User: A helix-borne tryptophan marks this site on the minor tail protein from Caudoviricetes.
Target sequence: MSITFQPGQQVEVYSGDNVLHPETLKPFWYRMVVTAGPFELNTGHEGYLVLGPGKPGPSFDQYCKAANGMRPVADVDPELAARYDAFRKWVGE
Starting minibinder, 86 residues: MKIRMVIDSTIEEDGEIIEEKIEDEYEVKTKKDMKKIFKEILKIIKDDLKNITVPSEITISLYNDEDKKMASVDLDLGKGGDDDDQ

Co-folded model of the target and the binder:
Amino acid sequence: MSITFQPGQQVEVYSGDNVLHPETLKPFWYRMVVTAGPFELNTGHEGYLVLGPGKPGPSFDQYCKAANGMRPVADVDPELAARYDAFRKWVGE
Amino acid sequence: MKIRMVIDSTIEEDGEIIEEKIEDEYEVKTKKDMKKIFKEILKIIKDDLKNITVPSEITISLYNDEDKKMASVDLDLGKGGDDDDQ
């Protein structure tokens, strides 16, 4: 049974074994919101587009992440939820 | 308004690195036009994720009339999922 995610759902995404937090020097999990998916990857895993909290500037930068590096969260970051709503409005949804 | 879509690809095949850049331009008058552009991006992503079997990095970026980046999607494709060598 594979874990699935829905557009608008907030998740944590694993940084990767070689992507280290500058203070802890260890891989970490960071908060994102799913905007699209699932997509079938050639590895057999499902992938999702995820949008991060804001960066300086208005760009909606997204990344494709495999579901095996994602996990659900129990709470909602309201700033990220607002950013997802802004993205939906911008793309005409 | 005009939206410029730029697709930058780096593909490693048989020890060779191939770099490509594709640009296209869309006329956007309504939010429905913007929705169509995003549906096209999702189609590109779906096709590339299914058909690309070699290590690749693909970035799709959207720019407005003032050359400001409005959105991007970054795909890191390869065997083993999210294992990066960086």
């Amino acid at each position: 049974m594979s874990i699935t995610f829905q557009p608008g759902q907030q998740v944590e995404v694993y940084s990767g074994d070689n992507v280290l937090h500058p203070e802890t020097l260890k891989p970490f999990w960071y908060r994102m919101v799913v905007t699209a998916g699932p997509f079938e990857l050639n590895t057999g895993h499902e992938g999702y587009l995820v949008l991060g909290p804001g960066k300086p500037g208005p760009s909606f930068d997204q990344y494709c992440k495999a579901a095996n590096g994602m996990r659900p969260v129990a709470d909602v970051d309201p700033e990220l939820a607002a950013r997802y709503d802004a993205f939906r409005k911008w793309v005409g949804e | 308004m005009k939206i410029r879509m730029v697709i930058d690809s780096t593909i490693e095949e048989d020890g060779e690195i191939i770099e490509e850049k594709i640009e296209d331009e869309y006329e956007v008058k309504t939010k429905k036009d913007m929705k169509k552009i995003f549906k096209e991006i999702l189609k590109i992503i779906k096709d590339d994720l299914k058909n690309i079997t070699v290590p690749s990095e693909i970035t799709i970026s959207l720019y407005n009339d003032e050359d400001k980046k409005m959105a991007s999607v970054d795909l890191d494709l390869g065997k083993g999922g999210d294992d990066d060598d960086q």
How do they meet?

Reply: The binder's first helix lies against that tryptophan, Trp90, and the target's Phe39, Leu49, Phe87 and Val91. Its fourth strand pairs with the target's backbone from Phe60 to Cys64. All structures and outcomes here are computed predictions, untested by experiment.

User: The starting design is the current lead. Its loop residue Gly78 grazes target Asn42. What affinity change is expected from G78N?

Reply: None to speak of. Asn78 hydrogen-bonds to Asn42, but binder Lys46 leaves target Phe39, perhaps offsetting that. Glycine stays.

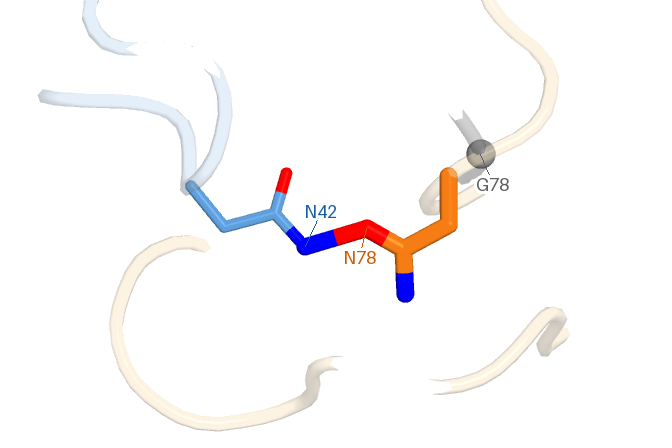
G78N beside target Asn42, with the old side chain gray, the new one orange and target residues blue. The close-ups each come from a single predicted structure, whose polar contacts are dashed; only those that persist from model to model count as bonds in the text.

User: The binder's helical Lys46 rests on target Phe39, and its terminal Gln86 brushes target Asn18. Where does K46L with Q86M stand?

Reply: Far behind the current lead in predicted binding. Leu46 keeps Phe39 and Met86 has no stable partner, while binder Phe38 loses target Phe87 and Val91. The helix may sit differently, though neither substitution can be singled out.

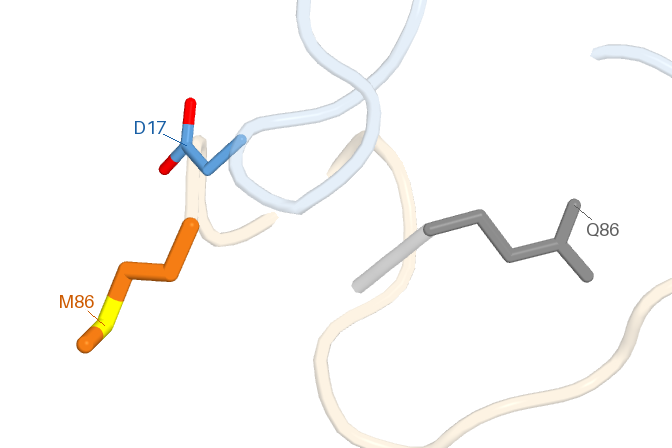
Q86M near target Asp17.

User: The binder's helical Lys50 skims target Glu40, and its tail residue Asp82 has no lasting contact. Is the effect of K50R with D82H positive, negative or null?

Reply: Null, as modelled. Arg50 keeps the charge and the faint contact, and His82 remains unengaged. Neither is kept.

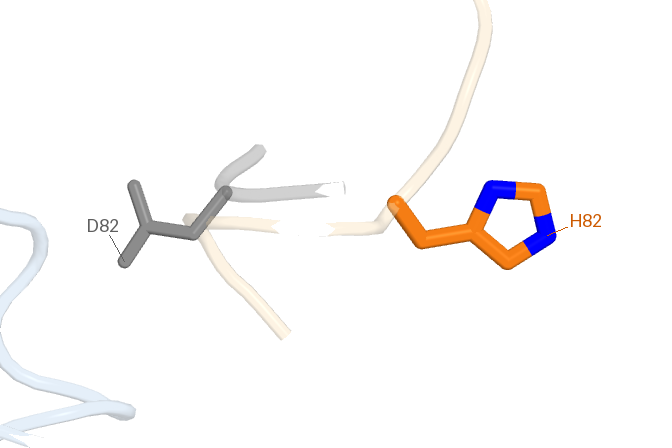
D82H, with no target residue close enough to draw.

User: Binder Lys79, in a loop, also lacks a steady partner. Which binds more tightly, K79Q or the current lead?

Reply: Neither; they are predicted to be equivalent. Glutamine finds no partner either, which probably explains it.

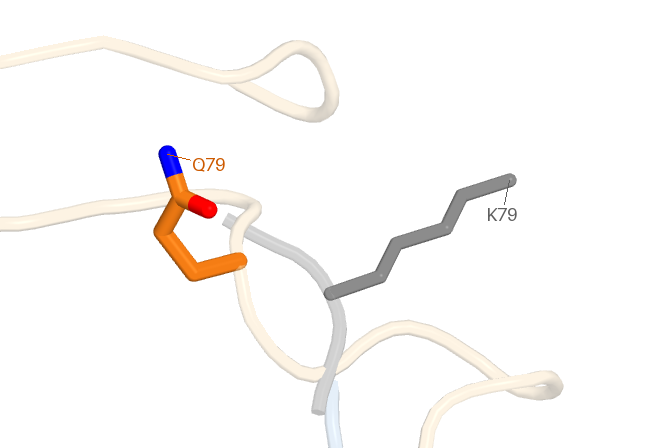
K79Q, with no target residue nearby.

User: Binder Met70, on the fourth strand, pairs with target Phe60 and touches Trp90. Is M70T an improvement or a regression?

Reply: It is computed to perform on par, so methionine stays. Threonine keeps both contacts, and backbone pairing needs no particular side chain.

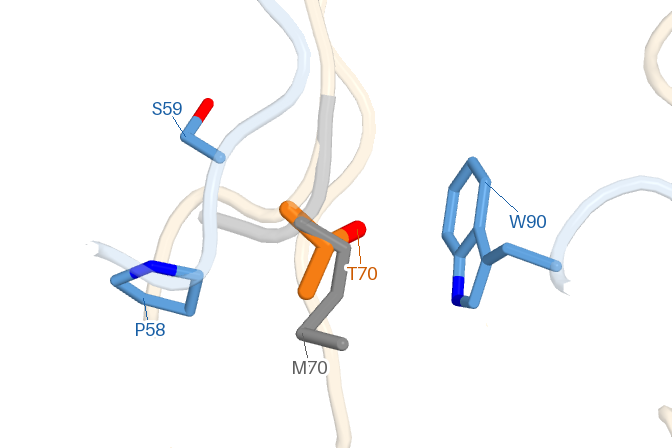
M70T beside target Pro58, Ser59 and Trp90.

User: On that strand, Asp74 pairs with target Gln62 and Cys64 and leans on Tyr63; the binder's tail residue Asp85 grazes target Asn18. Does D74H with D85N reduce affinity?

Reply: No, it raises predicted affinity, and this variant becomes the current lead. His74 keeps the same contacts and Asn85 has no steady ones, so contacts don't explain the gain. Shedding two negative charges may help.

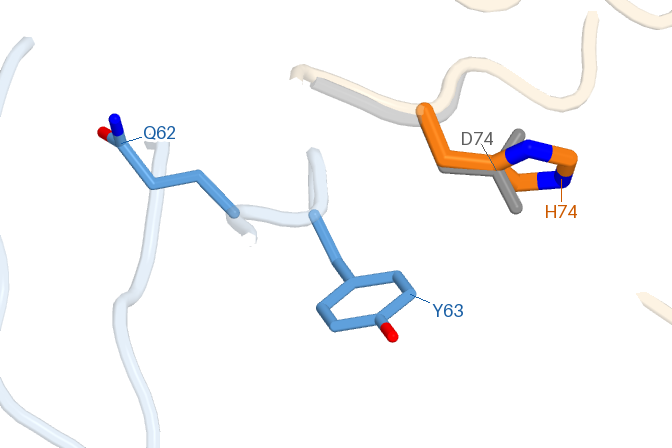
D74H beside target Gln62 and Tyr63.

User: On the same strand, Ala71 touches target Phe60 and Trp90 and makes a backbone hydrogen bond to Ser59, while binder Leu75 brushes target Cys64. What change is expected from A71R with L75K?

Reply: A large decrease in predicted affinity. The binder cannot be placed reliably, so its new contacts are unknown. Long, charged side chains plausibly fit badly against this nonpolar surface, but either could be responsible.

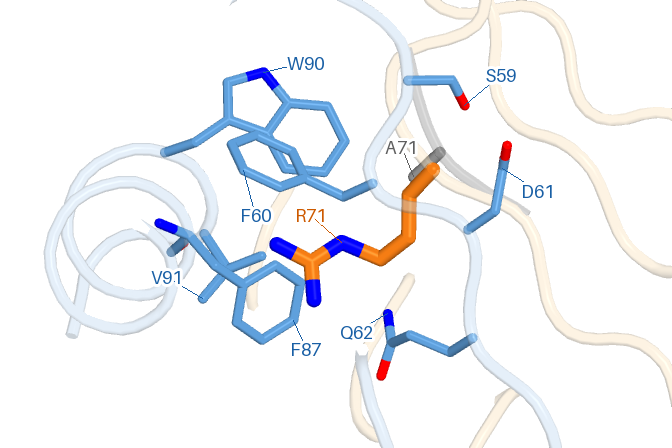
A71R laid onto the earlier pose, among target Phe60, Phe87 and Trp90.

User: The binder's helical Phe38 sits against target Phe87 and Val91. Where does F38W stand?

Reply: Ahead in predicted binding, making it the current lead. Trp38 keeps both partners and reaches target Leu49, while binder Lys35 picks up target Gly92. The larger ring probably fills this hydrophobic hollow more completely.

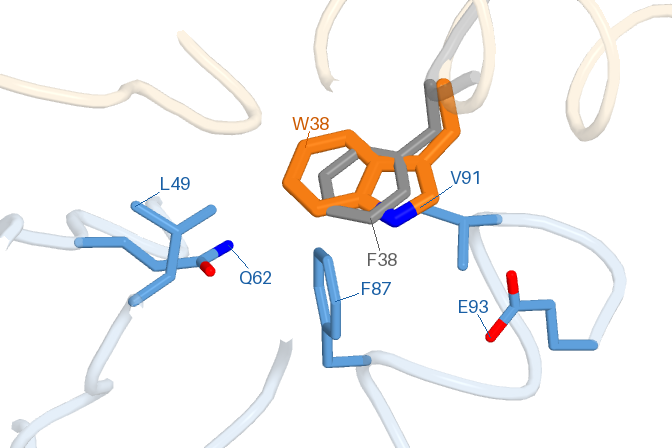
F38W among target Leu49, Phe87 and Val91.

User: Binder Met70 still meets target Phe60 and Trp90, and binder Asn85 skims the target around Ser15. Is the effect of M70I with N85D positive, negative or null?

Reply: Negative, by prediction. Ile70 retains both contacts, Asp85 grazes target Tyr63 and Lys65, and binder Lys35 loses Gly92. Restoring the tail's negative charge may be costly, but that cannot be separated from the isoleucine's effect.

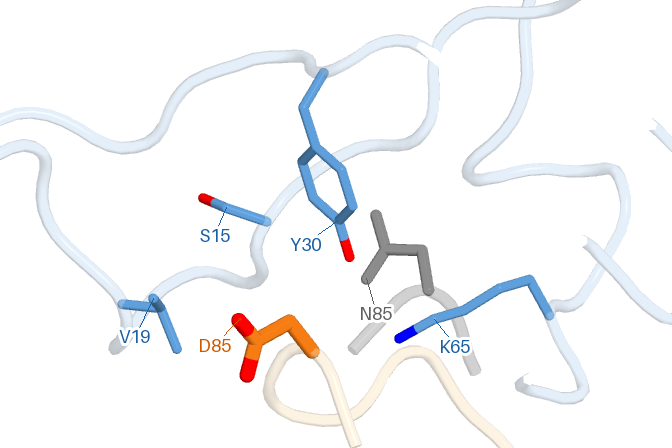
N85D near target Ser15, Val19, Tyr30 and Lys65.

User: The binder's helical Leu49 nestles among target Phe39, Leu41 and Cys64, with a backbone bond to Asn42. Binder His74 meets target Gln62, Tyr63 and Cys64. Which binds more tightly, L49K with H74M or the current lead?

Reply: The current lead, as modelled. Met74 preserves the strand's contacts, but Lys49 touches only target Glu40 and Leu41, and binder Lys50 loses a salt bridge to Glu40. Charge in a hydrophobic patch is a likely cause, though Met74 may contribute.

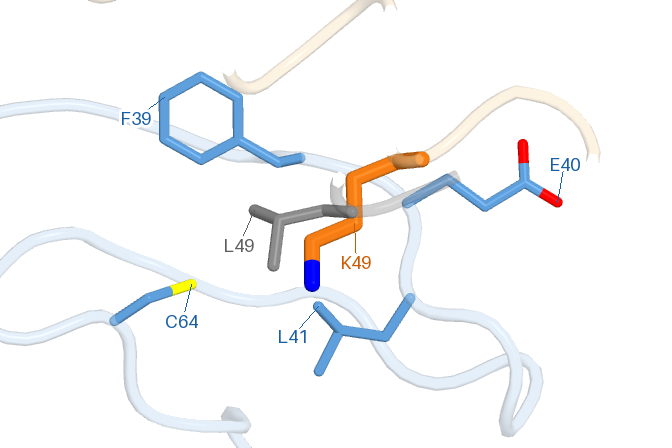
L49K among target Phe39, Glu40, Leu41 and Cys64.

User: Binder Trp38 spans target Leu49, Phe87 and Val91. Is W38M an improvement or a regression?

Reply: A predicted regression. Of those partners, methionine keeps only Val91. It is nonpolar, but apparently too slender to replace the broad ring.

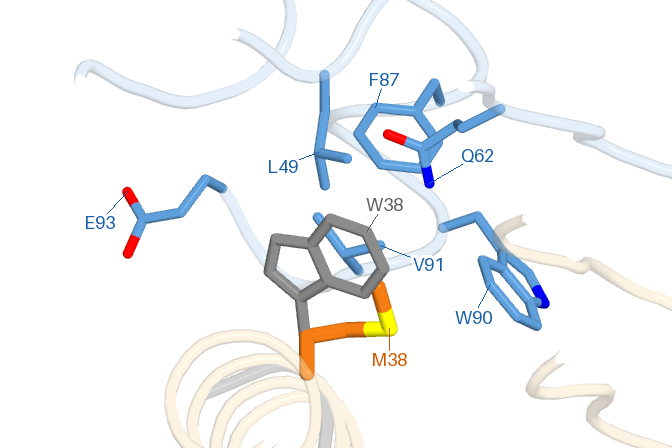
W38M near target Leu49, Phe87 and Val91.

User: Binder Ala71 lies against target Phe60 and Trp90. Does A71V reduce affinity?

Reply: No, computed affinity rises, and this becomes the current lead. Val71 adds target Phe87, and binder Ile3 now meets Trp90. Modest nonpolar bulk seems to fill spare room, outweighing a lost salt bridge to target Asp61 and a lost backbone bond to Cys64.

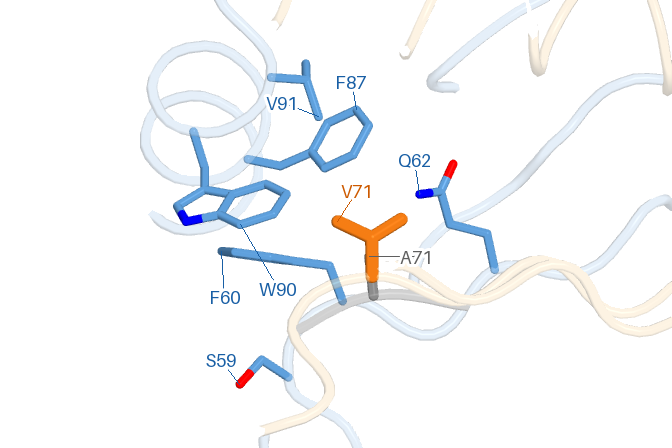
A71V among target Phe60, Phe87 and Trp90.

User: Binder Leu49 still contacts target Phe39, Leu41, Asn42 and Cys64. Where does L49F stand?

Reply: Behind the current lead in predicted binding. Phe49 merely brushes Asn42 and loses the other partners, although the binder's strand regains Cys64. This patch appears to need leucine's shape as well as its hydrophobicity.

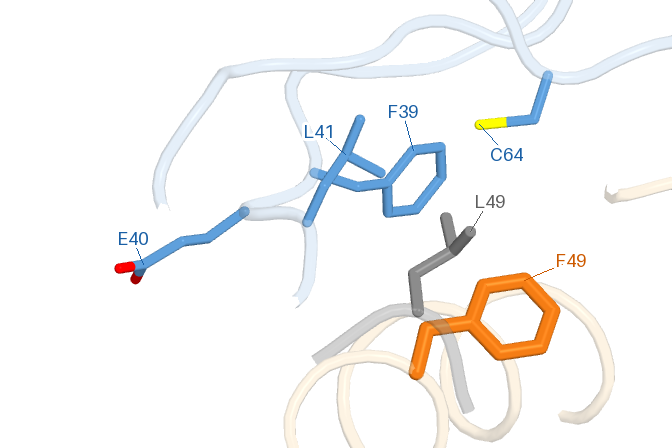
L49F near target Phe39, Leu41 and Cys64.

User: In the binder's tail, Asp84 forms a salt bridge with target Lys65. Is the effect of D84P positive, negative or null?

Reply: Null in the prediction, so aspartate stays. Proline trades the bridge for contact with target Leu41, perhaps an even exchange in a flexible tail.

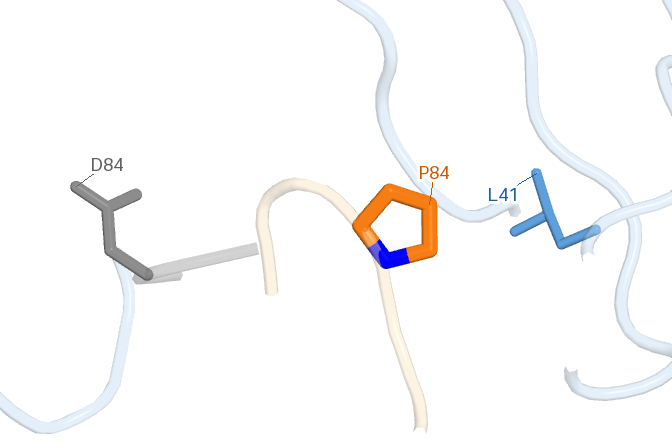
D84P beside target Leu41.

User: Binder Trp38 covers target Leu49, Phe87 and Val91, and binder Asn85 rests on target Ser15. Which binds more tightly, W38T with N85W or the current lead?

Reply: The current lead is expected to. Thr38 only grazes target Val91 and Glu93, while Trp85 spreads over target Leu41, Cys64, Lys65 and Ala66. In line with W38M, losing the helix's ring probably costs more than the tail can recover.

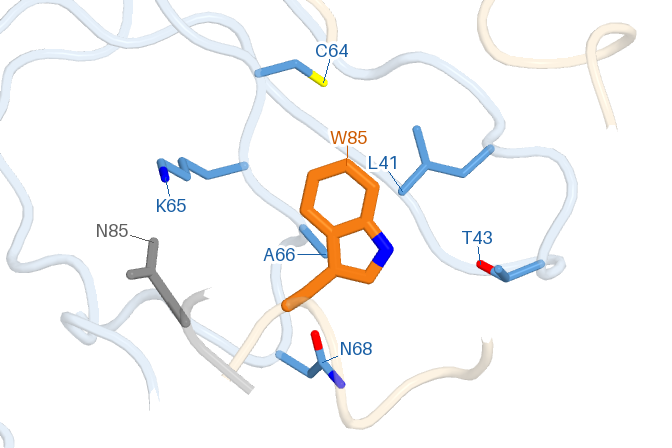
N85W against target Leu41, Cys64, Lys65 and Ala66.

User: Binder Lys50 lies against target Glu40, forming a salt bridge. Is K50R alone an improvement or a regression?

Reply: Neither; modelled binding is on par, and lysine stays. Arginine touches Glu40 without the bridge, suggesting that the ion pair adds little.

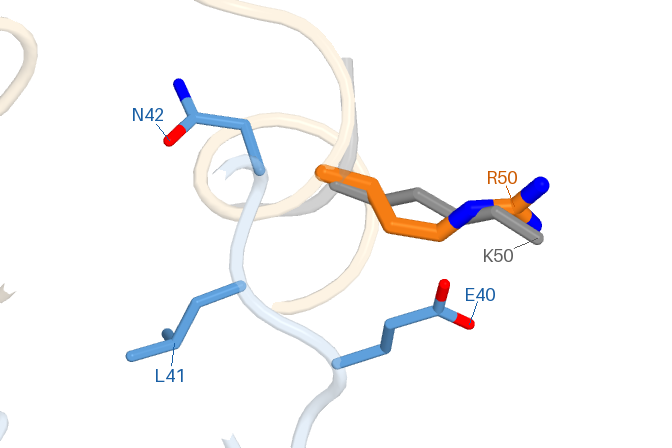
K50R beside target Glu40, Leu41 and Asn42.

User: Ile3, on the binder's first strand, touches target Trp90, and its helical Leu42 skims target Ala36, Phe39 and Leu49. Does I3W with L42Q reduce affinity?

Reply: Yes, predicted affinity falls sharply. Trp3 keeps Trp90 and Gln42 settles against Ala36 and Phe39, but binder Val71 loses target Phe87 and binder Thr53 loses target Asn42. Crowding near Trp90, burial of a polar amide, or both could be responsible.

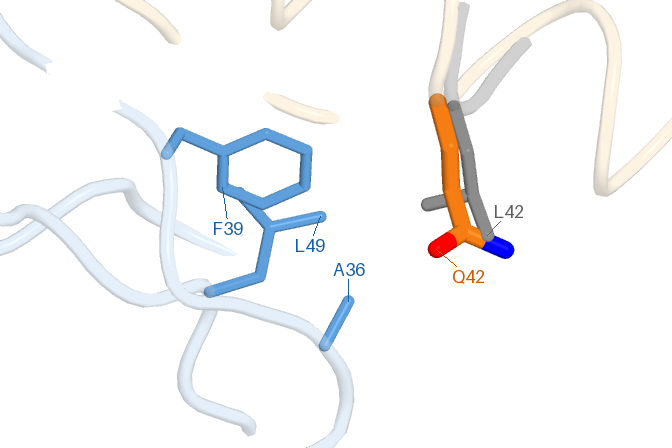
L42Q among target Ala36, Phe39 and Leu49.

User: Which design is best overall, and what does this target want?

Reply: The design carrying F38W, A71V, D74H and D85N, which has a confidently modelled interface and is predicted to bind far better than the start.
Final sequence: MKIRMVIDSTIEEDGEIIEEKIEDEYEVKTKKDMKKIWKEILKIIKDDLKNITVPSEITISLYNDEDKKMVSVHLDLGKGGDDDNQ

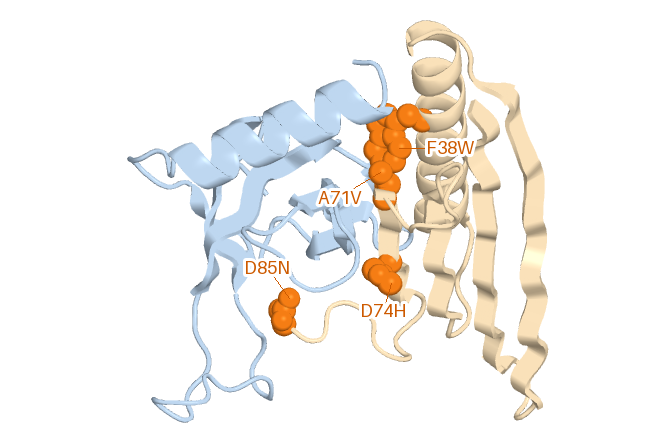
The final complex, with the target pale blue, the binder pale orange and substituted side chains as orange spheres.

The predictions favor a binder strand, positions 70 to 74, paired with the target's backbone, alongside well-fitted hydrophobic side chains. Binder position 38 does best with tryptophan, spanning target Leu49, Phe87 and Val91. Position 71 suits a compact valine against target Phe60, Phe87 and Trp90, and position 49 suits leucine against target Phe39, Leu41 and Cys64. Binder His74 and Asn85 are favored as a pair, while position 70 tolerates threonine and position 50 arginine.

The predictions argue against shrinking position 38, placing phenylalanine at 49, or counting on extra loop and tail contacts. Less certainly, since those substitutions come in pairs, they also disfavor leucine at 46, extra bulk at 3, and charged or polar side chains facing the target's hydrophobic patches.